Editing an antibody Fv against a multiubiquitin domain-containing protein

The target is a multiubiquitin domain-containing protein from Actinomycetes, possibly a single domain of it.

Target sequence: MTATRTEPLAGSERQKEKDFVIVVNGVQHDLESAILHYEELVAIAFPVPPAPDTRYTVTYRKAKDPNHEGSLAPGQWVEVKKKGTIINVKTTNRS

Starting Fv, numbered sequentially along each chain: VH: QVQLQETGGGLVQPGASMKLSCKASGFTIGEYDIYWVRQRPGQGLEWVAWITDGEGLTDYNDKVKGRATITRDTSSNTAYLQMSSLTSEDTAVYYCARYQLYLDYWGQGTTVTVSS VL: DIVLTQTPLTLPVSPGQRATISCRASQSLSRNTLTFLQWYQQKPGQPPKLLVYWNNNLASGVPARFSGSGSGTDFTLTIHPVEPEDFATYFCQQSLFGRFTFGGGTKLEIK

Predicted starting complex, target first:
Amino acid sequence: MTATRTEPLAGSERQKEKDFVIVVNGVQHDLESAILHYEELVAIAFPVPPAPDTRYTVTYRKAKDPNHEGSLAPGQWVEVKKKGTIINVKTTNRS
Amino acid sequence: QVQLQETGGGLVQPGASMKLSCKASGFTIGEYDIYWVRQRPGQGLEWVAWITDGEGLTDYNDKVKGRATITRDTSSNTAYLQMSSLTSEDTAVYYCARYQLYLDYWGQGTTVTVSS
Amino acid sequence: DIVLTQTPLTLPVSPGQRATISCRASQSLSRNTLTFLQWYQQKPGQPPKLLVYWNNNLASGVPARFSGSGSGTDFTLTIHPVEPEDFATYFCQQSLFGRFTFGGGTKLEIK
């Protein structure tokens, strides 16, 4: 059993350089870091939450090898390519 | 009315084991990450363990790794923290908390006292 | 582990005044558009209560006299004006990468 997702040993974060281009729910976003948290992707897709206690499903495609595609749970992250990574964020609430 | 309620605390002998329960109501426990966080007397808060939604991946603070196990049972809507080889440094109030974007709901805590 | 250092340890203030509590992280908590820092209030015998998430967002039901600010490694919780019910201990907490750590706490005391 994999116990945790460890912090990536990426280089230092570069301020104000937006080298990474992703698509979230069909909309392009320019980002400074290749490492994208579940929480960030939810906030990008739904900057105004649609309802209290909304649950979100996050899936990705064309991410950086070897984990090209999959889903994220809360607290997890995905590493994206400089361009071409596709993210979908759906709500799963029942109201 | 999301609620979390911890039980299972009490006085234990050094070297013994304990099993704490975190009963959830108002939400399905397997749909959120569950964290155990403890607070030693007169001190701050310390993360102990977490279990993720879905697959149930786990991680542990290095201070408890090897002697702690976090689990959950979706049929009873309850998460558990088991610890063995208890020492006085494990004396604390143990909280469980729910996480999706941040820790939004906490239980009231259960106190574990390991006699010295 | 990411170390969070809070100052001051004890902050005496009178009701009606401004309280300013500082939290410094051993590494940046900001990523792209979010800052992974929370503030909690804890009264004796009670669990922590979330006040602020992602640096500057008030949790539901938290009065507007609470505010969070800062970026990178330096963060501030401000209470203005301080009300009698605000005398409590305040903790910052980081949620970057799942291994959460907490500041040591700042006790807000009546002056």

All structures and binding effects here are computational estimates that experiments would have to confirm.

The first candidate, heavy Arg98Lys in CDR-H3, was a poorer predicted binder than the starting design, which served as the reference. The arginine formed a salt bridge with target Asp53, while the lysine version could not be placed reliably on the target. Positive charge alone was evidently insufficient, perhaps because arginine reaches farther and pairs more broadly with a carboxylate.

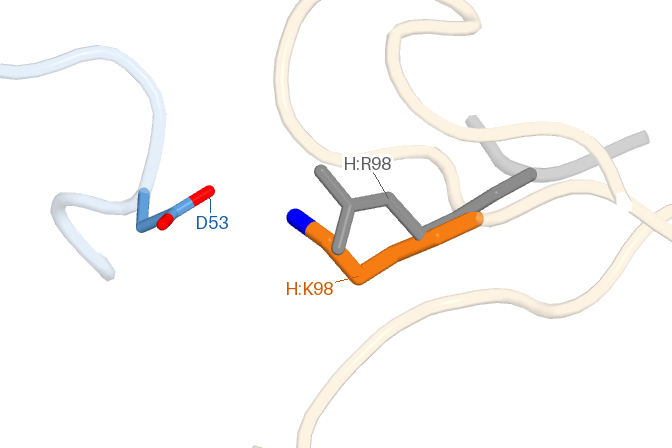
Heavy Arg98Lys near target Asp53, with the old side chain gray, the new one orange and target residues blue. Only one of the repeated predictions is pictured each time, with dashes for its possible hydrogen bonds; the discussion ignores those that don't recur across predictions.

Heavy Tyr99Arg, next along that loop, gave a much poorer predicted binder. The tyrosine hydrogen-bonded to target Glu39 and rested against both it and Pro74. Arginine might seem a natural partner for glutamate, but no dependable complex emerged, suggesting that the ring's fit mattered too.

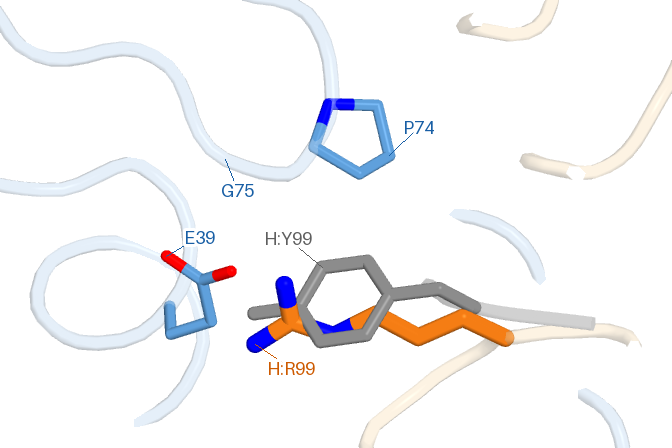
Heavy Tyr99Arg overlaid on the reference pose, with target Glu39, Pro74 and Gly75.

With heavy Thr58Lys in CDR-H2, predicted binding stayed about level. Neither residue made lasting contact with the target, so the added charge had no apparent partner.

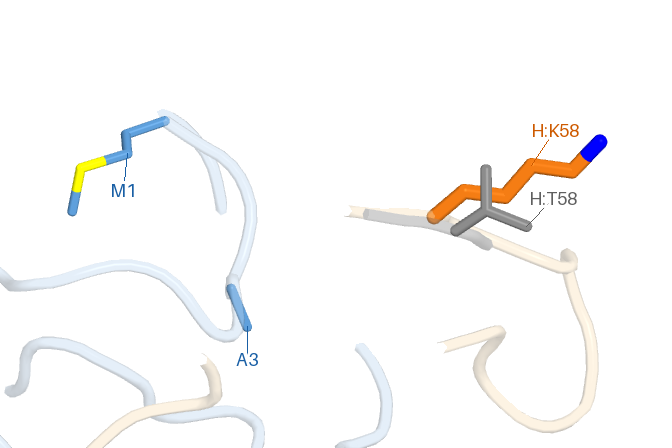
Heavy Thr58Lys with target Met1 and Ala3.

Heavy Leu57Val also made little difference to the prediction. Leucine only grazed target Gln76, and the shorter valine lost that touch at no evident cost.

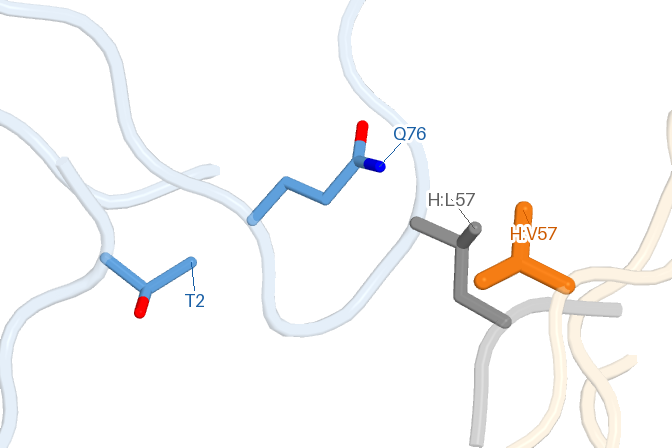
Heavy Leu57Val with target Thr2 and Gln76.

Light Asn32His, in CDR-L1, was a comparable predicted binder. Asparagine lay against target Leu31 and hydrogen-bonded to Glu40 and the backbone of Glu32 and Ser33. Histidine gave up those bonds but leaned on Leu31 and Ser33, while heavy Leu101 picked up target Tyr56. The gains may have offset the losses.

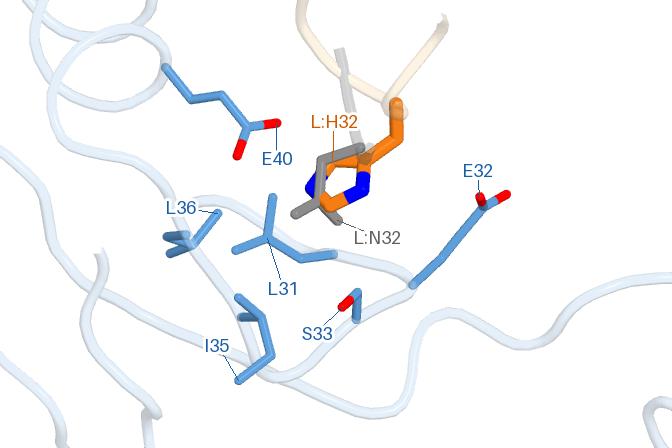
Light Asn32His with target Leu31, Glu32, Ser33, Ile35, Leu36 and Glu40.

Combining heavy Tyr99Glu/light Thr33Val produced a far poorer predicted binder, with no trustworthy pose. The threonine had only brushed target Glu40 and Ile44, whereas the heavy edit replaced a well-seated ring with an acid near target Glu39. That made the glutamate the likelier culprit, though the pair could not prove it.

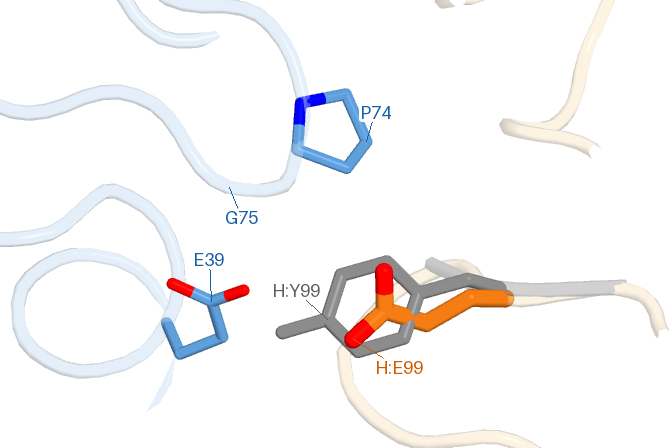
Heavy Tyr99Glu overlaid on the reference pose, with target Glu39, Pro74 and Gly75.

Heavy Gly56Trp, in CDR-H2, left predicted binding essentially unchanged. Even the large indole found no steady hold on the target. Elsewhere, light Asn32 gained a bond to the target's Ile35 backbone and light Thr33 settled against Ile44, while heavy Gln100 lost its contacts with Pro74 and the Tyr56 backbone.

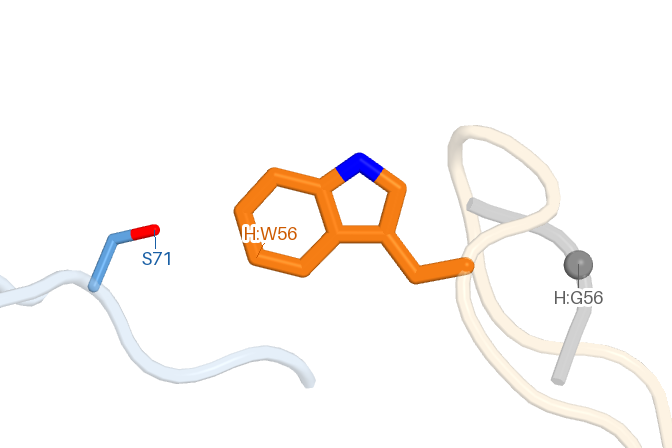
Heavy Gly56Trp with target Ser71.

The pair heavy Tyr99His/light Phe97Tyr was a much poorer predicted binder and had no reliable placement. Histidine is aromatic but probably too short to bridge target Glu39 and Pro74 as tyrosine did. The CDR-L3 phenylalanine had nestled against target Glu7, Pro8, His37 and Trp77, where an added hydroxyl might also have been unwelcome. Either edit could have been responsible.

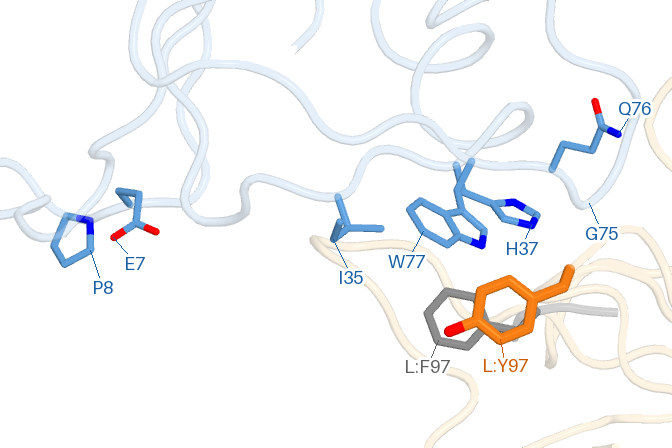
Light Phe97Tyr with target Glu7, Pro8, Ile35, His37, Gly75, Gln76 and Trp77.

Heavy Arg98Tyr made a poorer predicted binder, again without a well-defined complex. A neutral ring cannot replace the salt bridge to target Asp53. Together with the lysine result, this pointed to a need for both arginine's charge and its shape.

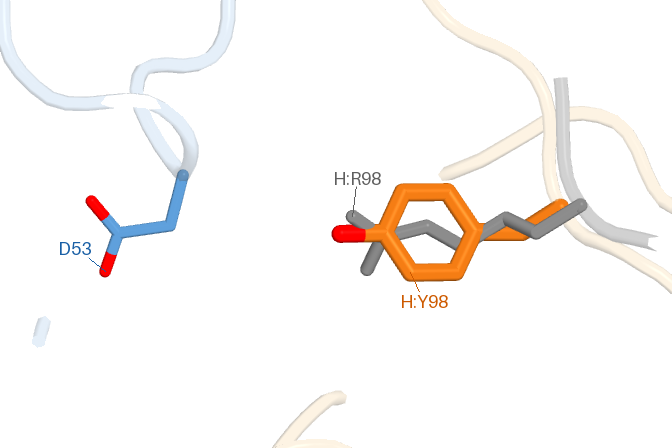
Heavy Arg98Tyr with target Asp53.

Light Thr33Val/Leu34Val yielded a better predicted binder and became the reference. Val33 sat against target Glu40 and Ile44, which threonine had hardly reached. Val34 kept the leucine's contact with Glu40 but lost Glu39 and Ala43, and both valines hydrogen-bonded to Glu40 through their backbones. Light Asn32 traded its earlier Glu40 bond for one to the Ile35 backbone, plus contact with Ser33 and Leu36. CDR-L1 seemed to have reseated against the target helix, although the credit could not be divided between the edits.

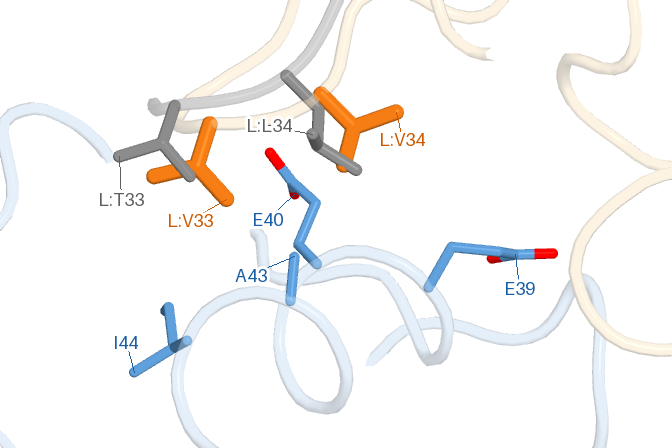
Light Thr33Val/Leu34Val with target Glu39, Glu40, Ala43 and Ile44.

Heavy Phe27Ile was neither a better nor a poorer predicted binder. Both side chains stayed clear of the target. Heavy Gln100 lost its contacts with target Tyr38 and the Tyr56 backbone, and why that cost so little was unclear.

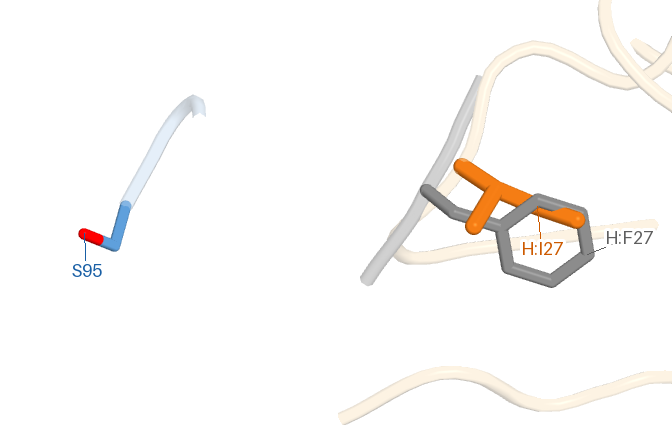
Heavy Phe27Ile with target Ser95.

From heavy Asp33Arg/Tyr99Gly came a far poorer predicted binder that lacked a credible pose. Asp33, in CDR-H1, had only skimmed target Pro74, while Tyr99 lay against that proline and bonded to Glu39. Glycine removed both interactions, which may have been enough, but the bulky arginine could have contributed.

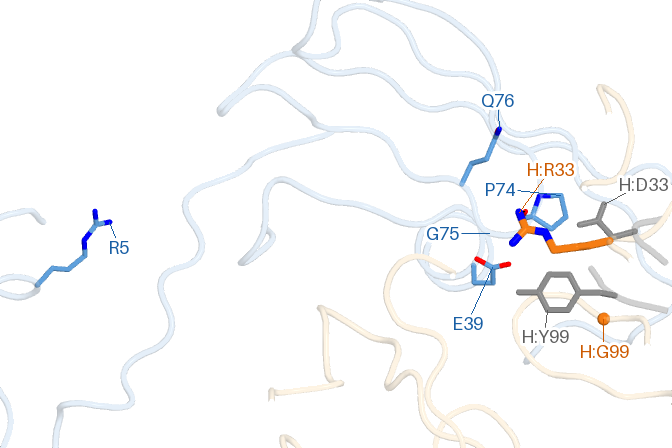
Heavy Asp33Arg/Tyr99Gly with target Arg5, Glu39, Pro74, Gly75 and Gln76.

Heavy Gln100Asp, in CDR-H3, was likewise a much poorer predicted binder. Glutamine had rested on target Tyr38 and hydrogen-bonded to it and to the backbone of Thr54 and Tyr56. Aspartate is shorter, charged and unable to donate side-chain hydrogen bonds, which plausibly explains why no convincing complex formed.

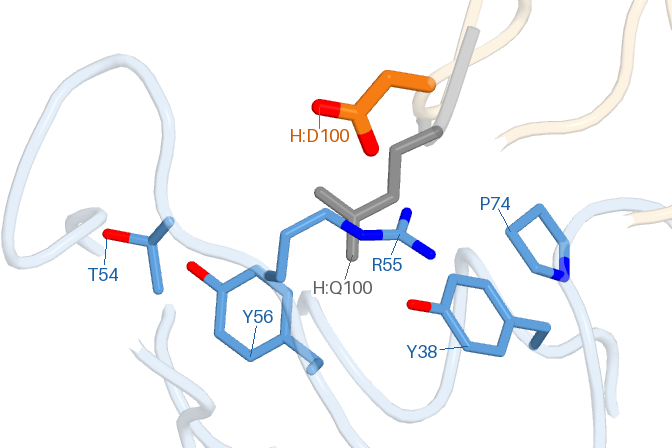
Heavy Gln100Asp with target Tyr38, Thr54, Arg55, Tyr56 and Pro74.

Light Val33Ala resulted in a far poorer predicted binder with an uncertain pose. Alanine retains the backbone that bonded to target Glu40 but lacks the branches that met Glu40 and Ile44. Since threonine had also supported a complex, a beta-branched side chain may help both to fill this spot and to shape the loop.

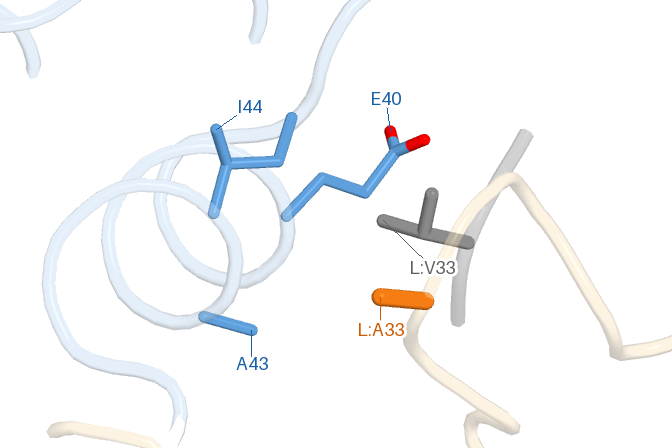
Light Val33Ala with target Glu40, Ala43 and Ile44.

Light Arg31Gly gave a better predicted binder and was carried forward as the reference. This CDR-L1 arginine had formed a salt bridge with target Glu13 in the starting design, but by now only grazed His37 and Glu40. Glycine merely brushed Glu40, so the contacts did not explain the gain. Extra backbone freedom may have helped the loop settle.

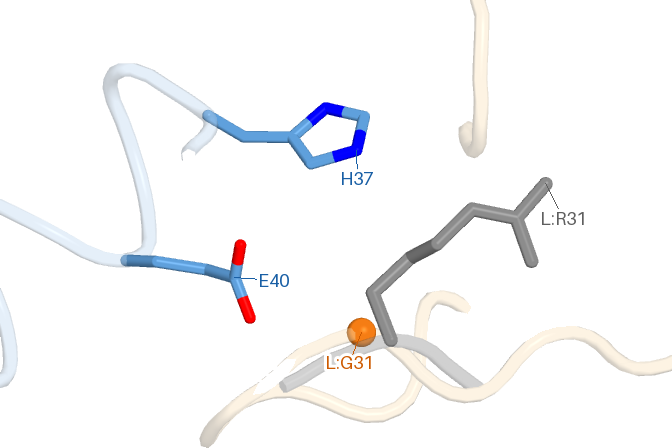
Light Arg31Gly with target His37 and Glu40.

Heavy Asp33Asn was a far better predicted binder and took over as the reference. Asparagine kept the aspartate's contact with target Pro74 and added a hydrogen bond to its backbone, while heavy Asp53 also came to rest on that proline. The likely reason is that an amide can donate to a backbone carbonyl, which a carboxylate cannot.

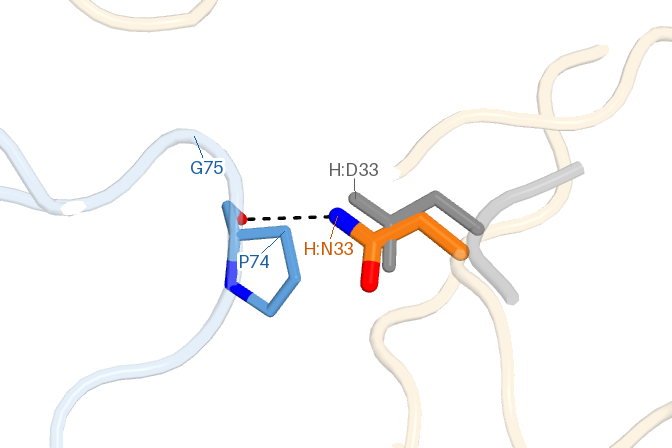
Heavy Asp33Asn with target Pro74 and Gly75.

The best design overall carried heavy Asp33Asn and light Arg31Gly/Thr33Val/Leu34Val. It was a much better predicted binder than the start, with a confidently modelled interface.

Final sequence: VH: QVQLQETGGGLVQPGASMKLSCKASGFTIGEYNIYWVRQRPGQGLEWVAWITDGEGLTDYNDKVKGRATITRDTSSNTAYLQMSSLTSEDTAVYYCARYQLYLDYWGQGTTVTVSS VL: DIVLTQTPLTLPVSPGQRATISCRASQSLSGNVVTFLQWYQQKPGQPPKLLVYWNNNLASGVPARFSGSGSGTDFTLTIHPVEPEDFATYFCQQSLFGRFTFGGGTKLEIK

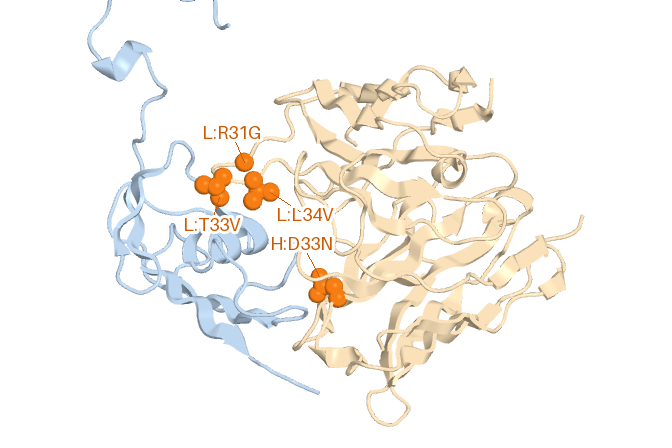
The final complex, with the target pale blue, the binder pale orange and side chains that differ from the start as orange spheres.

For this target, the predictions favor keeping the CDR-H3 core: heavy Arg98 for the salt bridge to target Asp53, Tyr99 as a hydrogen-bonding ring between Glu39 and Pro74, and Gln100 as a long neutral amide reaching Tyr38 and the nearby backbone. They also favor a small hydrogen-bond donor at heavy 33, facing target Pro74. On the light chain they favor glycine at 31 and valines at 33 and 34, whose backbones engage target Glu40 while Val33 covers Ile44. Heavy Leu101 and light Phe36 and Trp54 added nonpolar contact along the target helix, and light Phe97 met target His37 and Trp77, though none was tested alone.

The predictions argue against replacing heavy Arg98 or Tyr99, even with residues that look suitable by charge, against aspartate at heavy 33 or 100, and against shrinking light 33 to alanine. The edits tried at heavy 27 and 56 to 58, which had little or no target contact, offered no predicted gain.